# Substitutions in a minibinder against a DUF1488 domain-containing protein

Target, a DUF1488 domain-containing protein: MEIIELEPSVSADGRAVIFQLSTRGRDLECAVTREALEQHFWLQRDAGEERVLKTFADGRKRITAVAERKMLARPGEKVLLTIADFAARG

Starting minibinder: SPRRREFRRQLDEQAREGRAFLREVKAAGASPDLIEQSEAFLKEVEELQKQLDQAEESDELAWAEIEANIELLKKKARELREEAERER

This is the structural model for those sequences.
Amino acid sequence: MEIIELEPSVSADGRAVIFQLSTRGRDLECAVTREALEQHFWLQRDAGEERVLKTFADGRKRITAVAERKMLARPGEKVLLTIADFAARG
Amino acid sequence: SPRRREFRRQLDEQAREGRAFLREVKAAGASPDLIEQSEAFLKEVEELQKQLDQAEESDELAWAEIEANIELLKKKARELREEAERER
């Protein structure tokens, strides 16, 4: 049967994209900051909400992979992805 | 590792092509925005090369992230070339 995921949305203050991570039998609400999208996903600094969501969609596969890693490293914590989470750190 | 060797080959090719592209667009007088984006692209390729060198063979999350990022970089490279064609 198909899996229906909640649509991503821009936060009320416009500073993050809120999305759902569904993995390992868990559903977690996660966020990725606008700054991370600007730095690592080529989002224009003054981009409107529609452009922000498209940038997120284009990078969703990478973003969800990073979110899963952070979730497993910090169980029980809210997952907020920042610029640092997309840097090469081993 | 066949997986590491193949991804390394792809990233080395992307880096080589990205450096050549950057020289090409600078010589053609491309906009500062296109040049900045092309430089940022090269930085991301080089960062991914480091991630690949550090990945443990058993760390499947690391391999999934690397593969996803390679796909994203291929998409961005096509977009940069299309933008360069529109400028000239």

Every structure and effect on binding described here is computed rather than measured.

## Variant 1: A68E

As a result of A68E, predicted affinity falls below that of the starting design. Binder A68, in helix 3, sits against target K61 and R62, and the variant has no reliable bound structure. Glutamate would complement those charges, so its size may be the problem.

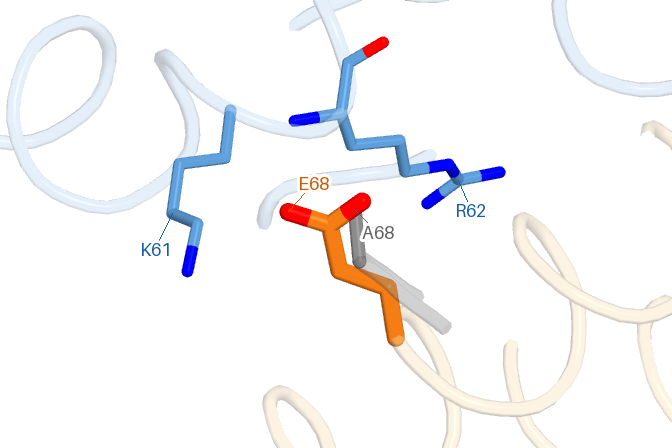
A68E beside target K61 and R62, with the old side chain gray, the new one orange and target residues blue. Throughout, dashed lines are the polar contacts of just the one model drawn; the text goes by what most predictions agree on, which may be fewer bonds.

## Variant 2: K75Y

With K75Y, computed binding comes out weaker than for the running best. Binder K75, in helix 3, rests on target D58. The tyrosine's placement is uncertain, but removing a positive charge beside an aspartate is a plausible cost.

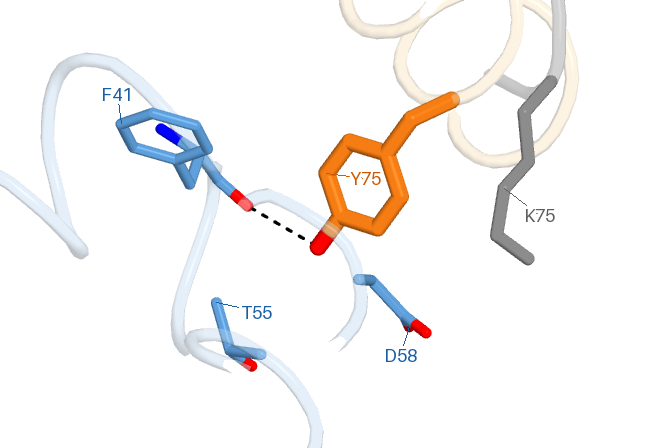
K75Y with target F41, T55 and D58.

## Variant 3: E65W

E65W yields a binder expected to grip the target less firmly than the running best. Binder E65, in helix 3, lies against target V66. Tryptophan could suit a nonpolar neighbor but may be too bulky here, although no dependable complex is available to check.

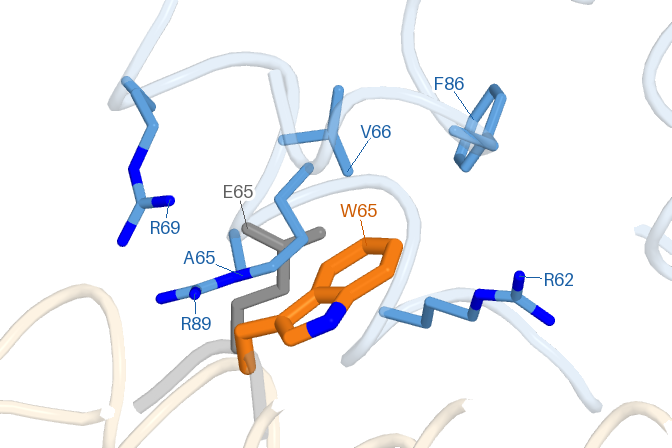
E65W among target R62, A65, V66, R69, F86 and R89.

## Variant 4: E65F

Predicted binding to the target after E65F is reduced. The smaller ring also leaves the binding mode unresolved. Both aromatics remove a flexible, negative side chain near target R62 and R69, which may matter more than covering target V66.

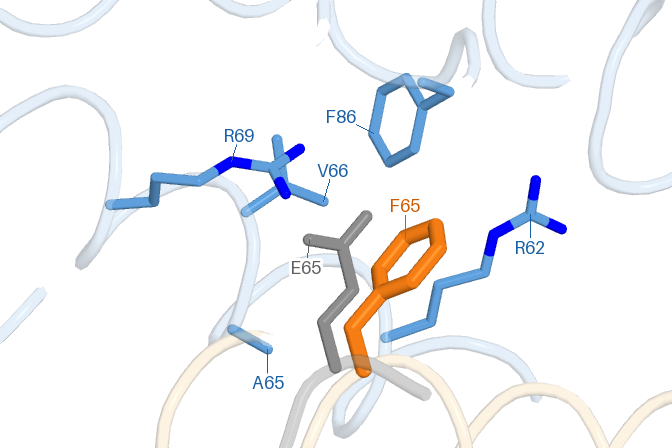
E65F among target R62, A65, V66, R69 and F86.

## Variant 5: L61E+K75R

Per the model, L61E+K75R lowers affinity. Binder L61, in helix 3, leans on target E68 and R69, while binder K75 meets target D58. The new contacts are uncertain. Repulsion between the added glutamate and target E68 is possible, but neither substitution is isolated here.

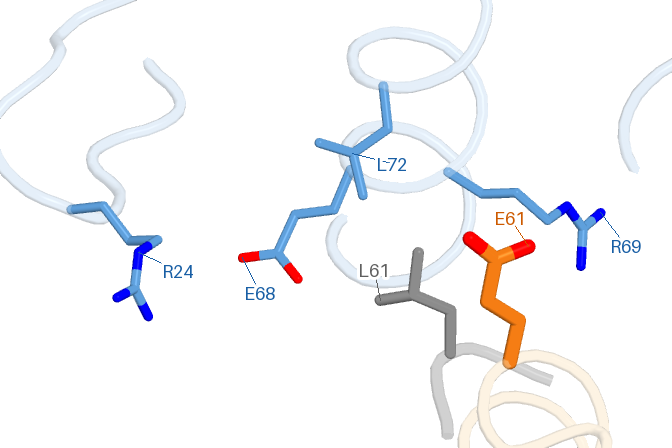
L61E with target R24, E68, R69 and L72.

## Variant 6: L61R+K76L

Mutant L61R+K76L shows diminished binding in the prediction. It replaces both the leucine against target E68 and R69 and the helix 3 lysine against target W42. Either change could be responsible, and no trustworthy structure emerges. The starting design remains the running best.

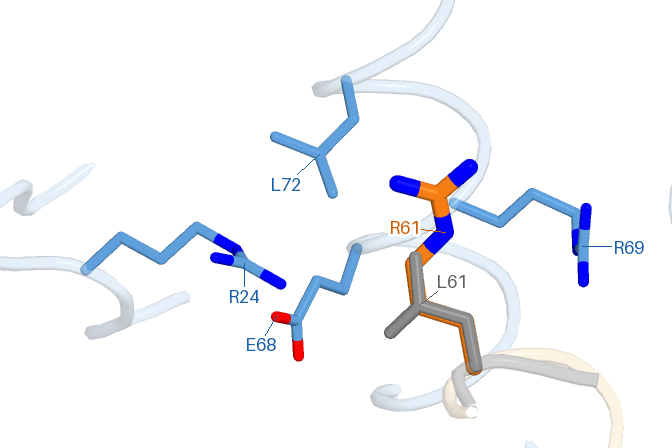
L61R, laid onto the earlier design's pose, with target R24, E68, R69 and L72.

## Variant 7: E36Q+Q51I

As a result of E36Q+Q51I, predicted affinity rises greatly. Both positions lie in binder helix 2, and position 36 has no stable target contact before or after. Binder Q51 only grazes target A88, whereas I51 packs against target loop residues A87 and A88.

Elsewhere, binder F41, K50 and Q54 gain contacts with target W42, A88 and R89, respectively, while binder K75 loses its packing against target D58. Isoleucine may seat the helix on the nonpolar alanines, although a contribution from E36Q cannot be excluded. Both substitutions carry forward.

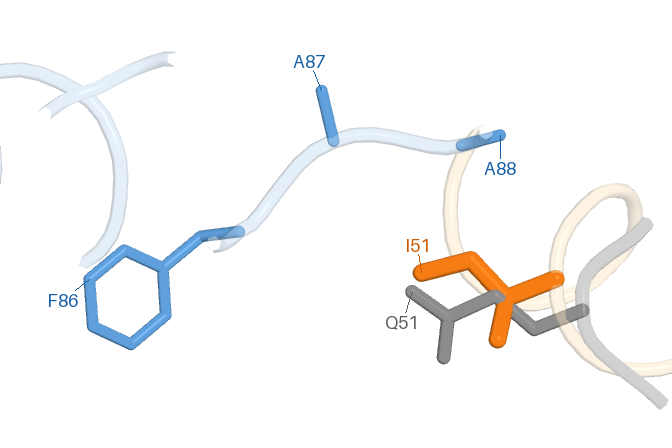
Q51I with target F86, A87 and A88.

## Variant 8: L61E

With L61E, modelled binding comes out much weaker than for the running best. Binder L61 now contacts target L72 as well as E68 and R69, and the glutamate variant cannot be placed reliably. Leucine likely suits target L72 and the hydrocarbon stems of its charged neighbors, where a carboxylate would be costly to bury.

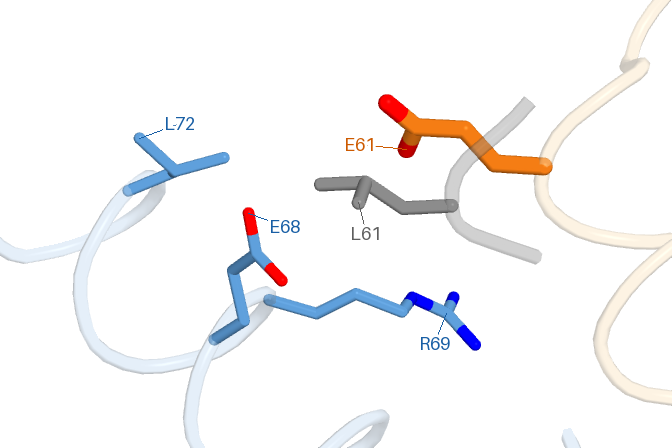
L61E with target E68, R69 and L72.

## Variant 9: N69E

N69E yields a binder predicted to hold the target far less firmly. Binder N69, in helix 3, lies against target R62. A salt bridge might seem available to glutamate, yet no convincing complex results, and the contacts do not explain the loss.

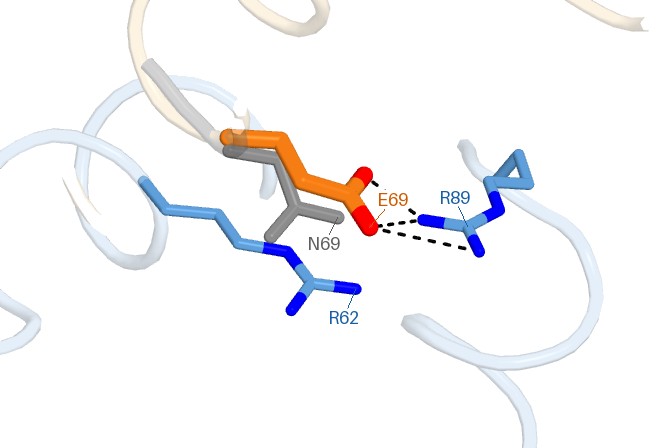
N69E with target R62 and R89.

## Variant 10: Q37I+E44L

Computed binding after Q37I+E44L is sharply reduced. In helix 2, binder Q37 only brushes target W42, while binder E44 packs against target H40 and W42, hydrogen-bonds to H40 and forms a salt bridge with target R62. Leucine can make neither polar interaction, which may explain part of the loss, but the variant's geometry is uncertain.

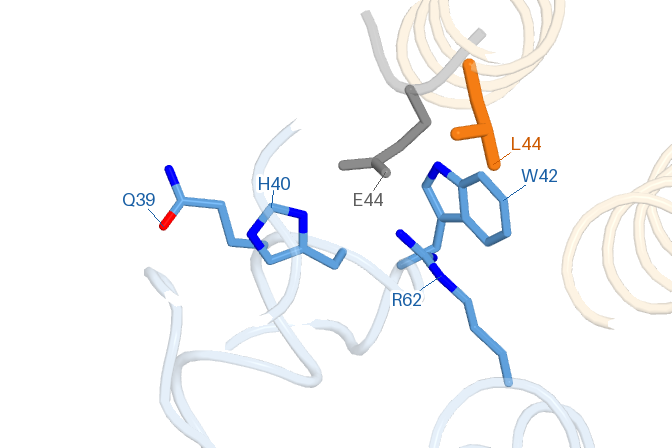
E44L with target Q39, H40, W42 and R62.

## Variant 11: A62V

Per the model, A62V boosts affinity. At this helix 3 position, alanine and valine both make only glancing contact with target R69, so the contacts leave the gain unexplained. A62V joins the running best.

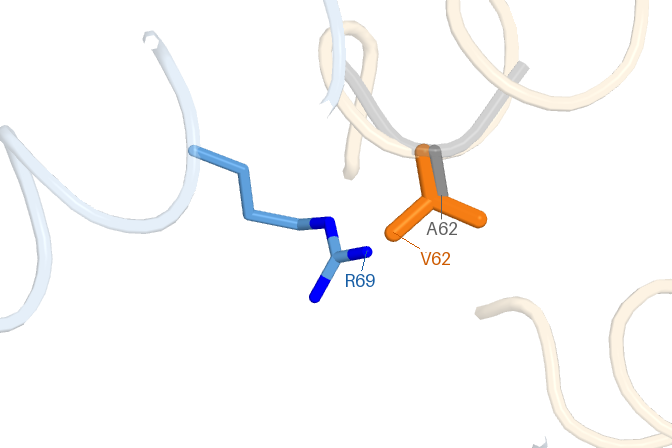
A62V beside target R69.

## Variant 12: A68W

Mutant A68W has greatly diminished predicted binding. Where alanine fits against target K61 and R62, tryptophan gives no credible bound arrangement. Together with A68E, this suggests that there is little room at this position.

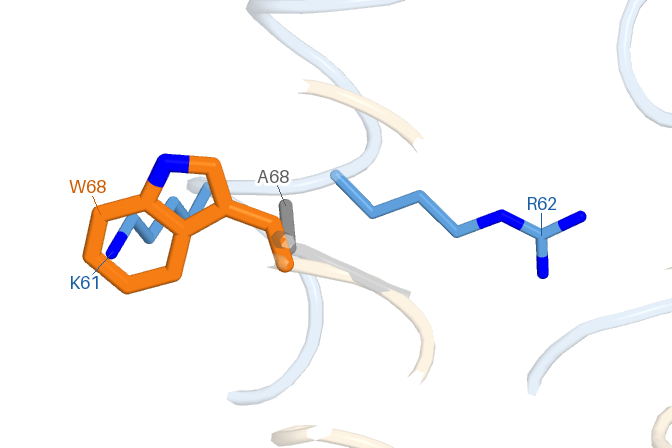
A68W, laid onto the earlier design's pose, with target K61 and R62.

## Variant 13: A40L

As a result of A40L, the binder gains predicted affinity. Binder A40, in helix 2, scarcely reaches target W42, whereas leucine packs against both target Q39 and W42. Binder L73 loses its contact with that tryptophan, but the new nonpolar packing apparently outweighs this. A40L carries forward.

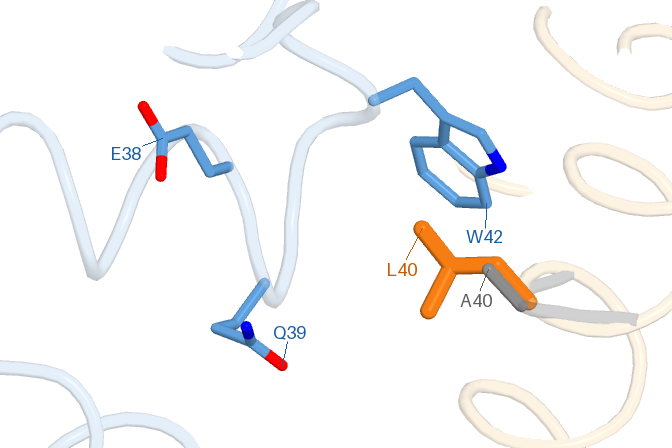
A40L with target E38, Q39 and W42.

## Variant 14: E47P+K50R

With E47P+K50R, computed binding comes out weaker than for the running best. In helix 2, binder E47 hydrogen-bonds to the backbone of target A88, while P47 has no lasting target contact. Binder K50 packs against the same alanine, which R50 only skims.

Binder I51 and L61 lose packing with target A87 and R69, respectively, and binder Q54 loses its hydrogen bond to the target R89 backbone. Binder E65 and K75 gain packing with target A65 and D58. Proline may distort the helix, but the two substitutions' effects cannot be separated.

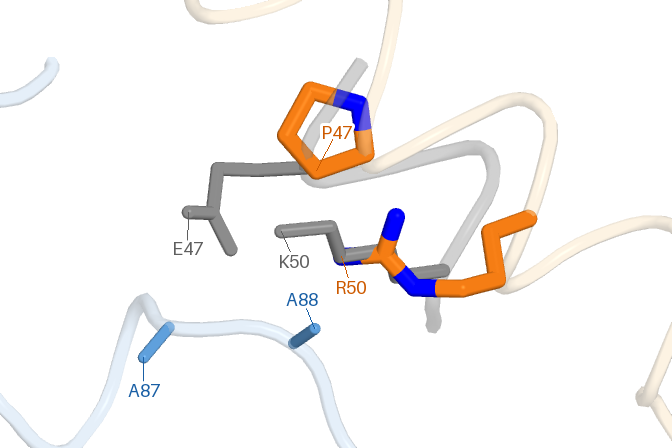
E47P+K50R with target A87 and A88.

## Variant 15: K76Q

K76Q yields a binder expected to grip the target much less firmly. Glutamine rests on target W42 as lysine does, and binder L73 and K75 even gain packing with target W42 and D58. The contacts do not account for the drop. A lost cation–π interaction between lysine and the indole ring is one possibility.

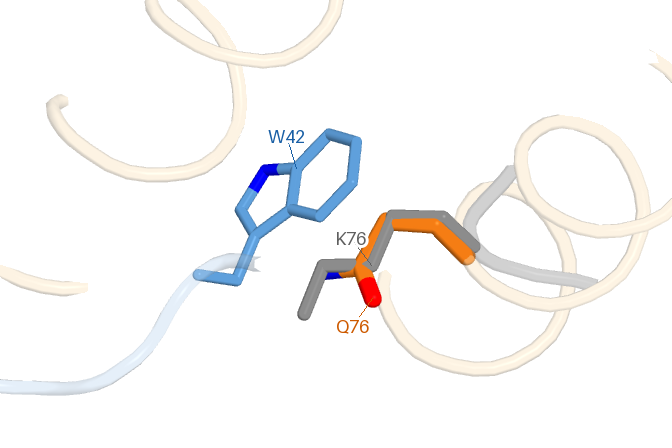
K76Q beside target W42.

## Variant 16: Q37S

Predicted binding after Q37S is essentially unchanged. Binder Q37 now packs against target W42 and hydrogen-bonds to it through the binder backbone. Serine keeps the bond and loses the packing, suggesting that the longer side chain adds little. The running best retains Q37.

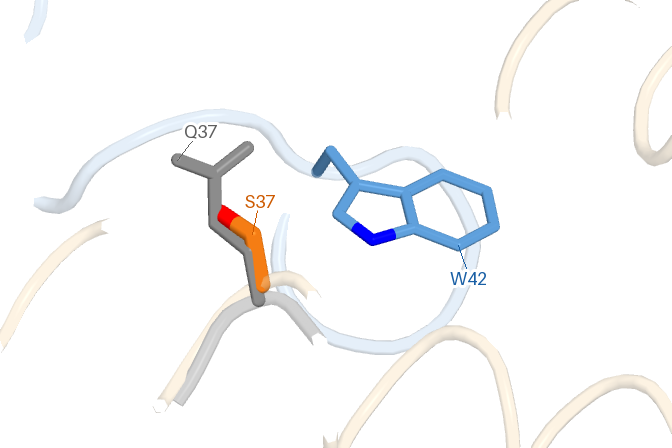
Q37S beside target W42.

## Variant 17: E44L

Per the model, E44L lowers affinity. Leucine preserves packing against target H40 and W42 but gives up the hydrogen bond to H40 and the salt bridge with target R62. Those polar interactions appear to matter, since the loss occurs even though a like-charge approach between binder E79 and target D58 disappears. E44 stays.

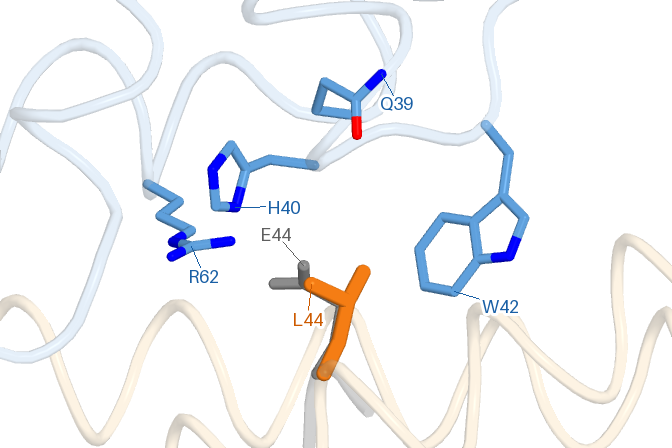
E44L with target Q39, H40, W42 and R62.

## Final design: E36Q+A40L+Q51I+A62V

The overall best design is predicted to bind far more strongly than the starting design, and its interface is modelled with confidence.

Final sequence: SPRRREFRRQLDEQAREGRAFLREVKAAGASPDLIQQSELFLKEVEELQKILDQAEESDELVWAEIEANIELLKKKARELREEAERER

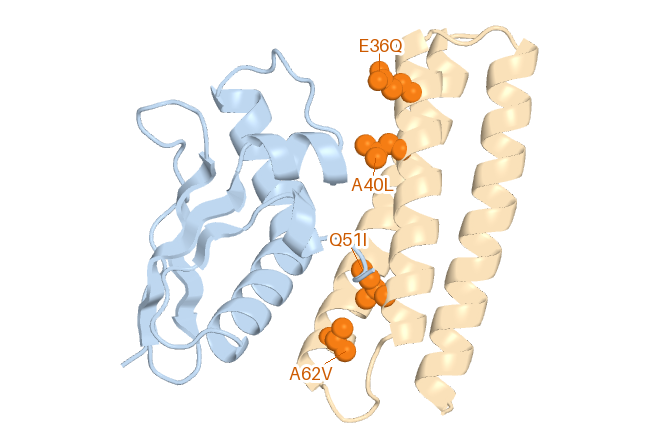
The final complex, with the target pale blue, the binder pale orange and the side chains of E36Q+A40L+Q51I+A62V as orange spheres.

## What this target wants from a binder

Along binder helix 2, the predictions favor nonpolar packing combined with specific polar bonds. Binder L40 and F41 cover target W42, and glutamate at 44 links target H40 and R62. Binder I51, tested only together with Q36, rests on target A87 and A88, while binder E47 and Q54 hydrogen-bond to that loop's backbone. Binder position 37 accepts glutamine or serine.

Along binder helix 3, they favor leucine at 61, a small alanine at 68, a neutral asparagine at 69 and lysine at 76 against target W42. Valine is preferred to alanine at 62, for unclear reasons. In the final model, binder E65, E71 and K75 form salt bridges with target R69, K61 and D58, respectively.

The predictions disfavor aromatics at binder positions 65, 68 and 75, leucine at 44, glutamine at 76 and possibly proline within helix 2. They also disfavor glutamate at 61, 68 and 69, even though each faces a positively charged target residue.